# Reshaping a nanobody against a DUF1573 domain-containing protein

The surface this nanobody covers is mostly loops. On the target, a DUF1573 domain-containing protein, a proline-rich stretch runs into a short helix, and neighbouring loops add more prolines, an isoleucine and a few charged side chains.

The target sequence: MKYFLAFIAVATFIGCDYADKTPPGTPLIPKEAFDSTKFTTIEWIDSTKDYGKITEGQKLDVSFRFKNTGDKPLIIRTVRPGCGCTAAEPPKEPVAPGGEGLIKASFNSQGREGHNSKDIYIEANTKGTQNHKVHFDVEVEKGK

The starting nanobody: EVQLVESGGGLVQAGGSLRLSCVASGIIDDSDLLAWYRQPPGNERDWVATIYRDSPNYADSVKGRFTVSRDNAKNTLYLQMNSLEPEDTATYYCWDVWNEIWGQGTLVTVSS

A model of the two together, with the target as the first chain:
């Protein structure tokens, strides 16, 4: 009897994603909990910022303010930076109607000399679109 | 207006267990998003677990040690806390997220 040994190579890519892990802070709230009856409205107080110049090796704290302009609690479900050089997490509590919230992030400038243009992607229970983007720029100068 | 009342907090040694209960004065149902939060002494309130229907979610720091569950017939939310560590010391609050109702809190102290 002849039989063919077919080796199905299941390539597991363990350890190749050392710089791009899911940010801490969490999608604690399943997406299905965000049905349309739970949607509110959002106003970004600032969504684009220029932080000027910093010296390479510094950590830059960035923040973006928003207001819940609707009548339901506003929940930031996820906050996803566009690169591993930026760490961010959603607010720890929902933002009450009429309240203000803050998206906080930290930019690590190590190895990032030059102009840095970075996006942060946000998912929330908001009418129209659940997907939002904020943006910052910073010039990283070489230290002495 | 619905009120939430936590109970079951206390003093426990590290490695021990506690079960917290949160009783609602009104009806809770499957559309409610229920949560446990905690506030360590001198720190901001932080999330612990949420439950939507029968689907729980946990903070990384408690995953595998804590279990959230709900009994809609009793209008009660539970938090089973096992393998407690001193870092779990906090006032624990239950929260009805969509109705924006917090409980009064119950203190858990874990001694080393």
């Amino acid at each position: 009897m002849k039989y063919f040994l077919a080796f199905i190579a299941v390539a597991t890519f363990i350890g190749c994603d050392y710089a791009d892990k899911t940010p801490p802070g969490t999608p604690l709230i399943p997406k299905e909990a965000f049905d349309s009856t739970k949607f509110t409205t959002i106003e970004w107080i600032d969504s684009t910022k220029d932080y000027g110049k910093i010296t390479e090796g510094q950590k830059l704290d960035v923040s973006f303010r928003f207001k819940n302009t609707g009548d339901k609690p506003l929940i930031i479900r996820t906050v996803r930076p566009g690169c591993g050089c930026t760490a961010a997490e959603p607010p720890k509590e929902p933002v009450a109607p009429g309240g203000e919230g803050l998206i906080k992030a930290s930019f690590n400038s190590q190895g990032r000399e030059g102009h840095n243009s970075k996006d942060i992607y946000i998912e929330a229970n908001t009418k129209g679109t659940q997907n939002h983007k904020v943006h910052f720029d910073v010039e990283v100068e070489k230290g002495k | 207006e619905v009120q939430l009342v936590e109970s079951g907090g206390g003093l426990v040694q590290a490695g021990g267990s506690l079960r917290l209960s949160c009783v609602a004065s009104g009806i809770i149902d499957d559309s409610d998003l229920l949560a446990w939060y905690r506030q360590p002494p001198g720190n901001e309130r932080d999330w612990v677990a949420t439950i939507y229907r029968d689907s729980p979610n946990y903070a990384d720091s408690v995953k595998g040690r804590f279990t959230v569950s709900r009994d809609n017939a009793k209008n009660t939310l539970y938090l089973q806390m096992n393998s407690l560590e001193p870092e779990d010391t906090a006032t624990y609050y239950c929260w009805d997220v969509w109705n924006e109702i917090w409980g009064q809190g119950t203190l858990v102290t874990v001694s080393s």

Residues are numbered sequentially along each chain, not by an antibody scheme. All structures and verdicts on binding here are computed, not measured. Each round makes replacements in the incumbent, the best design so far, and is judged against it.

## Round 1: p.Glu100Met

The binder's Glu100, in CDR3, rests against the target's Pro73. Methionine in its place is expected to enhance affinity, and this design becomes the incumbent.

Met100 keeps Pro73 and adds the target's Ala96, while the binder's Tyr37 gains contact with the target's Glu93. A flexible, nonpolar chain probably suits proline and alanine better than a carboxylate does.

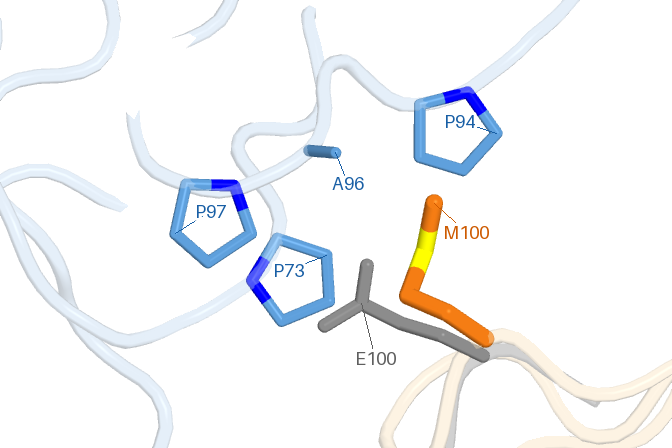
p.Glu100Met beside the target's Pro73, Pro94, Ala96 and Pro97, with the old side chain gray, the new one orange and target residues blue. Here and below, any dashes link polar atoms that lie close in one sampled model; the text follows the consensus of the predictions, so the two can differ.

## Round 2: p.Ser31Arg + p.Asn57Val + p.Ala59Phe

The binder's Ser31, in CDR1, grazes the target's Lys38. In CDR2, Asn57 hydrogen-bonds to the target backbone at Pro27 and Ile29 and lies against Pro30, while Ala59 has no stable partner. The calculation favors the trio, and all three carry forward.

Val57 trades the hydrogen bonds for nonpolar contact with the target's Leu28, which Phe59 just brushes. Arg31 makes no lasting contact. Elsewhere, the binder's Asp30 gains a salt bridge to the target's Lys38, and its Tyr52 a hydrogen bond to the target's Glu32 backbone. No single replacement can claim the credit.

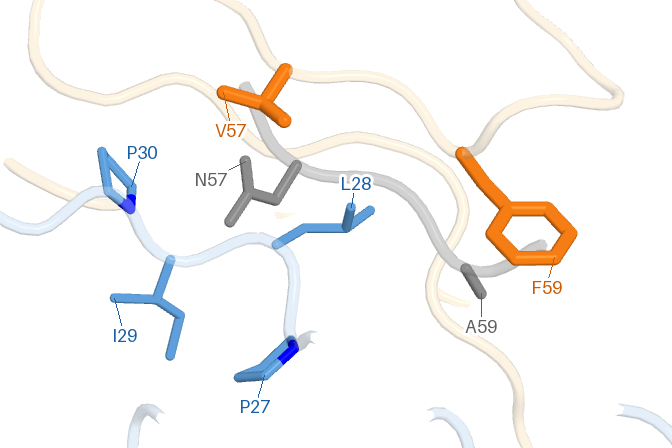
p.Asn57Val and p.Ala59Phe with the target's Pro27, Leu28, Ile29 and Pro30.

## Round 3: p.Asp30Tyr + p.Leu33Ile + p.Met100Ile

The binder's Asp30 holds that salt bridge, Leu33 in CDR1 meets the target's Ile29, and Met100 lies across the target's Pro73, Pro94 and Ala96. This variant is expected to be a much weaker binder, so the incumbent stays.

Tyr30 finds no regular partner and Ile100 loses Pro94, although Ile33 keeps Ile29 and adds the target's Ala33. Tyr52's backbone hydrogen bond also goes. The lost charge pair may contribute, but its effect is not isolated.

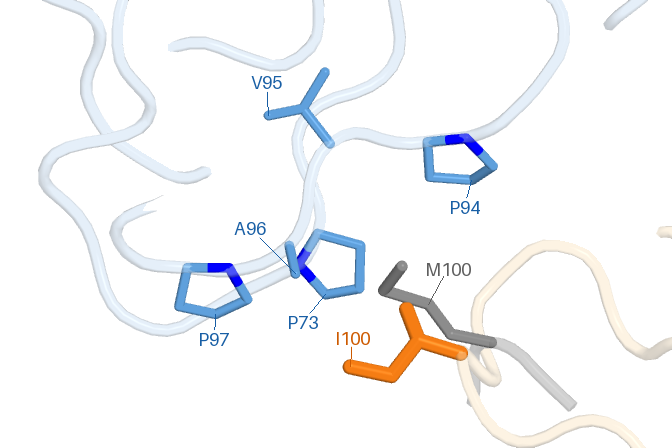
p.Met100Ile with the target's Pro73, Pro94, Val95, Ala96 and Pro97.

## Round 4: p.Tyr58Val + p.Phe59Trp + p.Trp98Ile

In the binder's CDR2, Tyr58 and Phe59 only skim the target's Leu28. Trp98, in CDR3, sits against the target's Phe34, Lys38, Ile75 and Asn125. The combination is predicted to diminish binding sharply and is dropped.

The model cannot place this variant reliably, so there are no new contacts to read. Losing the broad tryptophan ring is a plausible cause, though the other replacements could share the blame.

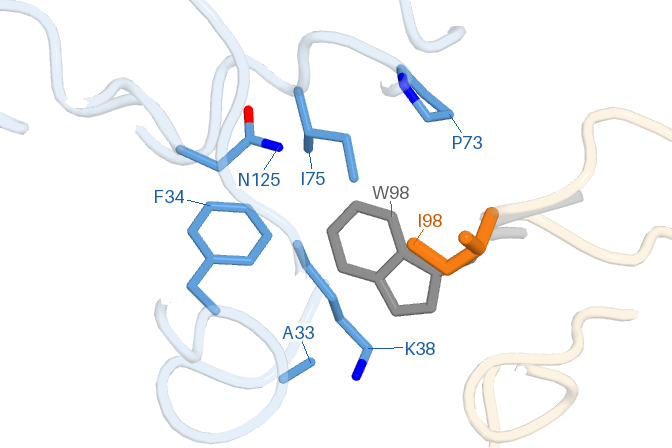
p.Trp98Ile with the target's Ala33, Phe34, Lys38, Pro73, Ile75 and Asn125.

## Round 5: p.Ser55Phe

The binder's Ser55, in CDR2, has no consistent contact with the target. Phenylalanine here is expected to reduce affinity, and the incumbent holds.

Phe55 finds no partner either. Other binder residues adjust: Trp47 and Asp60 gain the target's Thr26, Val57 swaps the target's Leu28 for Pro30, Thr50 loses its packing against Leu28, and Trp98 loses the target's Asn125. These mixed changes offer no clear explanation.

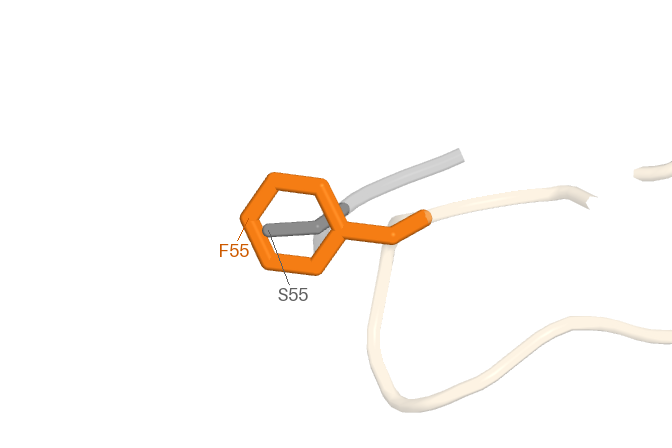
p.Ser55Phe, with no target residue close enough to draw.

## Round 6: p.Asp32Ser + p.Ser55Phe + p.Trp95His

The binder's Asp32, in CDR1, grazes the target's Lys38, Ser55 is unengaged, and Trp95, in CDR3, leans on the target's Pro94. Together the replacements are predicted to boost binding, giving a new incumbent.

This time Phe55 settles against the target's Pro30 and Glu32. Ser32 has no steady contact, His95 only brushes Pro94, and the binder's Asp30 loses its salt bridge, which is evidently dispensable here. Since Phe55 alone was disfavored, one or both of its companions may let the ring reach the target.

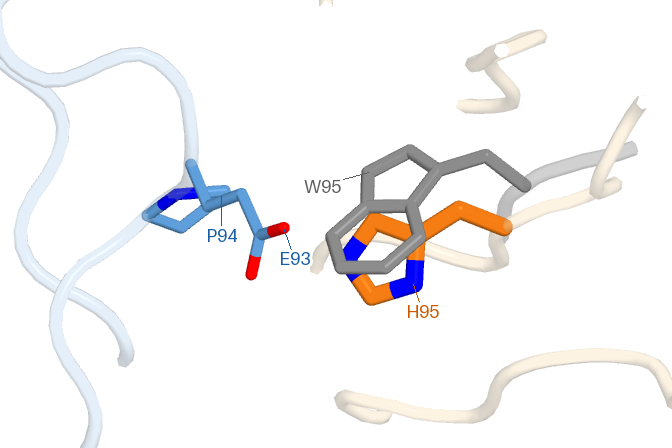
p.Trp95His with the target's Glu93 and Pro94.

## Round 7: p.Leu33Val + p.Tyr52Arg + p.Val97Ile

The binder's Leu33 touches the target's Ile29 and Ala33. Tyr52, in CDR2, covers the target's Pro30, Glu32 and Ala33, and Val97, in CDR3, meets the target's Ile75. The calculation disfavors this set, and none of it is kept.

Val33 loses Ile29, and Ile97 exchanges Ile75 for the target's Pro94. Arg52 keeps Ala33 and hydrogen-bonds to the Glu32 backbone, but gives up Pro30. Thinner nonpolar packing may be the shared cost.

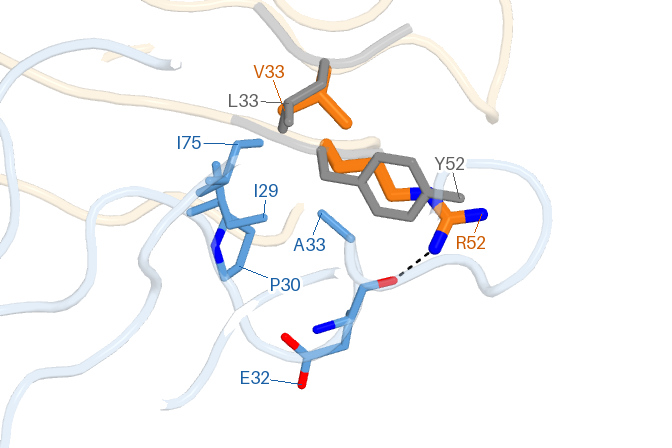
p.Tyr52Arg and p.Leu33Val with the target's Ile29, Pro30, Glu32, Ala33 and Ile75.

## Round 8: p.Val57Glu + p.Val97Ile + p.Met100Thr

The binder's Val57 now lies on the target's Ile29 and Pro30, Val97 on its Ile75, and Met100 on its Pro73. A weaker binder is expected, so the incumbent remains.

Glu57 brings a charge against the target's nonpolar Leu28 and Pro30, while Ile97 and Thr100 make only glancing contacts. Hydrogen bonds from the binder's Thr50 and Asp60 to the target's Leu28 and Thr26 also disappear. Any of these could matter.

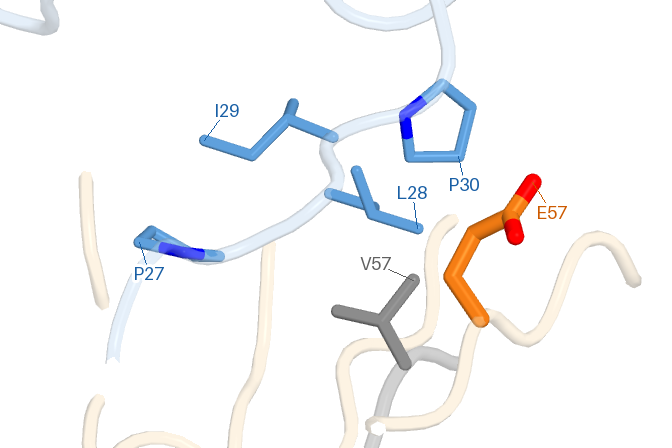
p.Val57Glu with the target's Pro27, Leu28, Ile29 and Pro30.

## Round 9: p.Leu33Phe

The binder's Leu33 spans the target's Ile29 and Ala33. An aromatic ring here is predicted to diminish binding and is not adopted.

Phe33 keeps Ile29 but contacts the target's Ile75 instead of Ala33, and the nanobody shifts position. The binder's Thr50 and Val57 lose their packing on Ile29, and Trp47 loses the target's Thr26. The ring appears too bulky to fit without disturbing its neighbours.

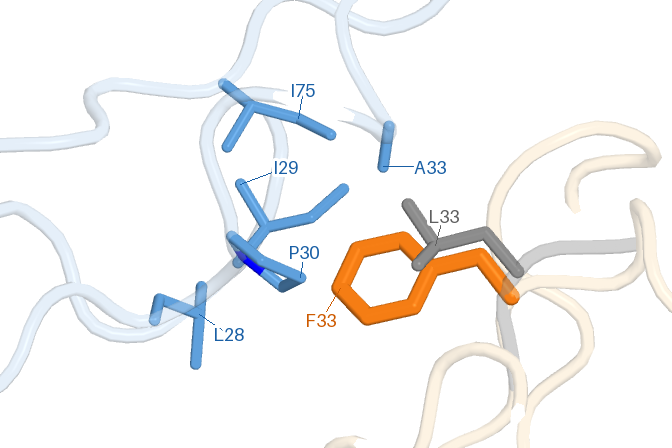
p.Leu33Phe with the target's Leu28, Ile29, Pro30, Ala33 and Ile75.

## Round 10: p.Phe59Ala

The binder's Phe59 makes only faint contact with the target's Thr26. Restoring the original alanine is expected to enhance affinity, and this design takes over as incumbent.

Ala59 has no stable contact, but the binder's Tyr37 now packs against the target's Lys92, and His95 against its Pro94. Removing an underused ring may let the nanobody sit better. It also hints that round 2 owed its predicted gain to the other replacements.

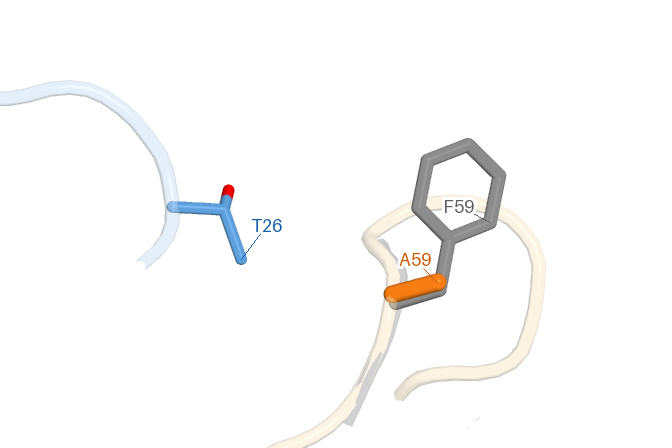
p.Phe59Ala with the target's Thr26.

## Round 11: p.Tyr52Glu + p.Phe55Trp + p.Trp98Pro

The binder's Tyr52 and Phe55 share the target's Pro30 and Glu32, with Tyr52 also reaching Ala33. Trp98 meets the target's Lys38, Pro73 and Ile75. The calculation strongly disfavors the variant, leaving the incumbent in place.

No dependable binding arrangement emerges. Glu52 would put a negative charge near the target's Glu32, and Pro98 would remove a large ring and constrain CDR3. These are suspects only.

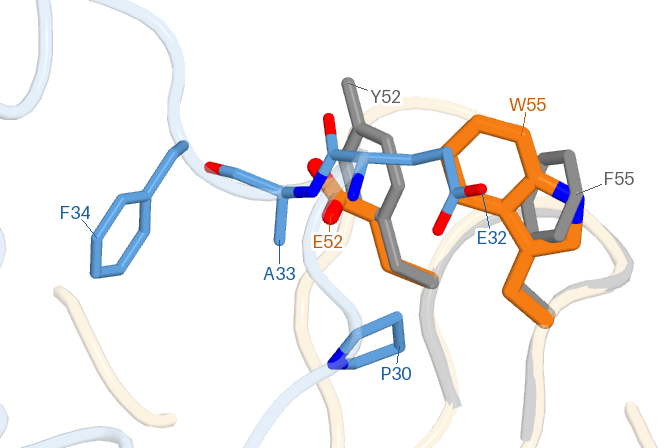
p.Tyr52Glu and p.Phe55Trp, laid onto the earlier design's pose, with the target's Pro30, Glu32, Ala33 and Phe34.

## Round 12: p.Tyr58Lys

The binder's Tyr58 just grazes the target's Thr26. With lysine, predicted affinity is essentially unchanged, and the incumbent keeps its tyrosine.

Lys58 makes the same marginal contact. This side chain probably lies too far toward the edge for its chemistry to matter much.

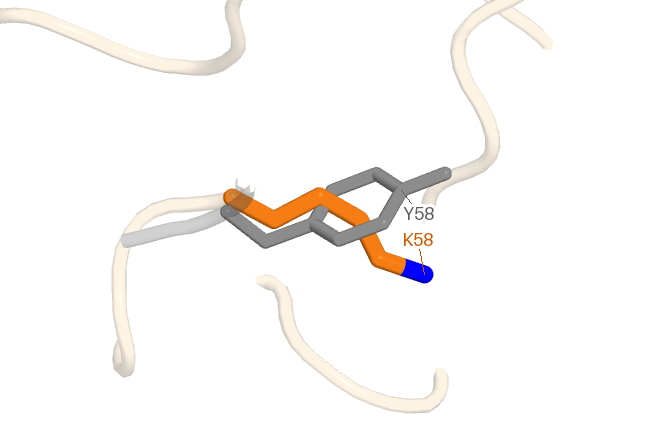
p.Tyr58Lys, with no target residue near enough to show.

## Round 13: p.Tyr52Trp

The binder's Tyr52 rests on the target's Pro30, Glu32 and Ala33. The tryptophan version is expected to be a weaker binder and is set aside.

Trp52 keeps all three partners, but other binder residues lose theirs: Leu33 parts from the target's Ala33, Phe55 from its Glu32, and Tyr37 stops packing on its Lys92. The larger ring likely crowds nearby side chains.

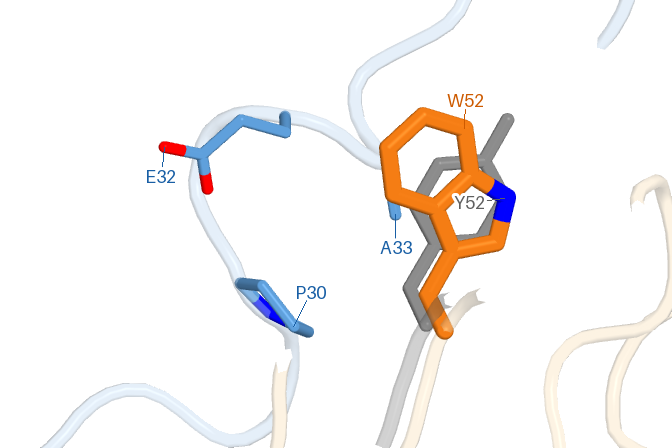
p.Tyr52Trp with the target's Pro30, Glu32 and Ala33.

## Round 14: p.Tyr52Leu

The binder's Tyr52, with those same three partners, now becomes leucine. The calculation finds little difference, so the incumbent is retained.

Leu52 holds the target's Glu32 and Ala33 but not Pro30. A medium-sized nonpolar side chain seems sufficient, with no need for a ring or hydroxyl.

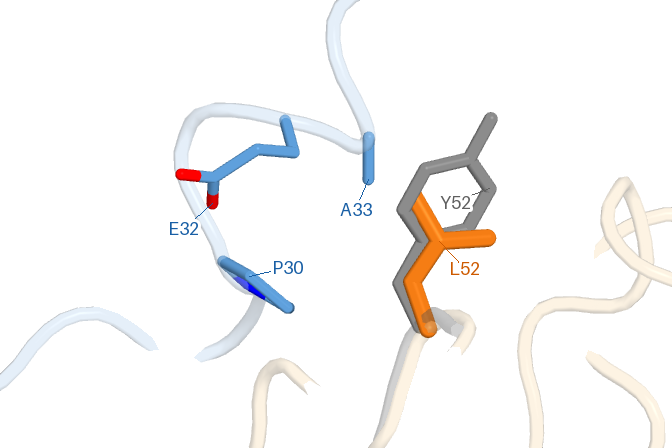
p.Tyr52Leu with the target's Pro30, Glu32 and Ala33.

## Round 15: p.Leu33Trp

The binder's Leu33 still contacts the target's Ile29 and Ala33. Tryptophan is expected to reduce affinity and is not carried forward.

Trp33 reaches the target's Leu28, Ile29 and Ile75 but loses Ala33. As with phenylalanine, the binder's Trp47 loses the target's Thr26 and Thr50 loses Ile29. Despite some gains elsewhere, extra bulk again seems to unsettle the fit.

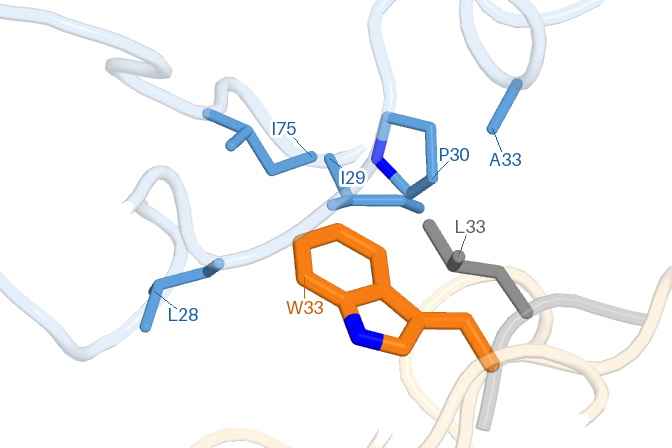
p.Leu33Trp with the target's Leu28, Ile29, Pro30, Ala33 and Ile75.

## The overall best design

The round 10 design finishes on top, with a confidently modelled interface and far stronger predicted binding than the start. It carries p.Ser31Arg + p.Asp32Ser + p.Ser55Phe + p.Asn57Val + p.Trp95His + p.Glu100Met.

Its sequence: EVQLVESGGGLVQAGGSLRLSCVASGIIDDRSLLAWYRQPPGNERDWVATIYRDFPVYADSVKGRFTVSRDNAKNTLYLQMNSLEPEDTATYYCHDVWNMIWGQGTLVTVSS

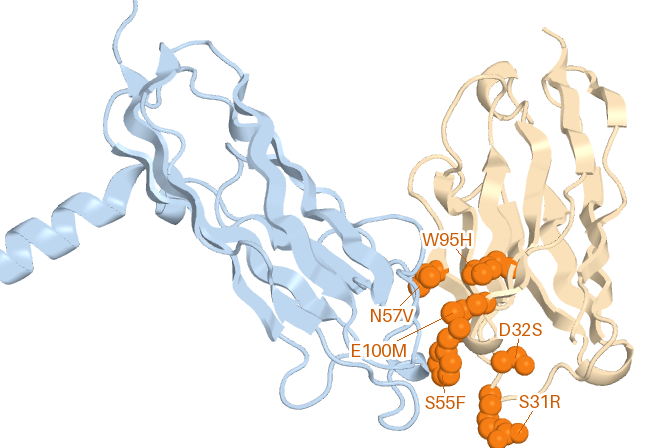
The final complex, with the target pale blue, the binder pale orange and side chains that differ from the start as orange spheres.

## What this target wants

The predictions favor well-fitted nonpolar cover from the target's Leu28 to Ala33. That means leucine at binder position 33, tyrosine or leucine at 52, and valine at 57. Phenylalanine at 55 is favored only in combination with Ser32 and His95.

Over the target's Pro73, Ile75 and Ala96, the favored CDR3 has Val97, Trp98 and a flexible, nonpolar Met100. Both variants lacking Trp98 lose a reliable fit, although each has other replacements too.

Polar anchors, never replaced here, complete the modelled interface. The binder's Tyr37 and Thr50 hydrogen-bond to the target backbone at Lys92 and Leu28, Asp60 bonds to the target's Thr26, and Arg45 pairs with its Glu93. The framework's Trp47 and Trp102 add packing.

The predictions disfavor large rings at binder position 33, tryptophan at 52 and phenylalanine at 59. Acidic side chains at 52 and 57 also look unpromising, though they appear only in combinations. On this surface, the calculation tends to prefer side chains that leave their neighbours' contacts intact.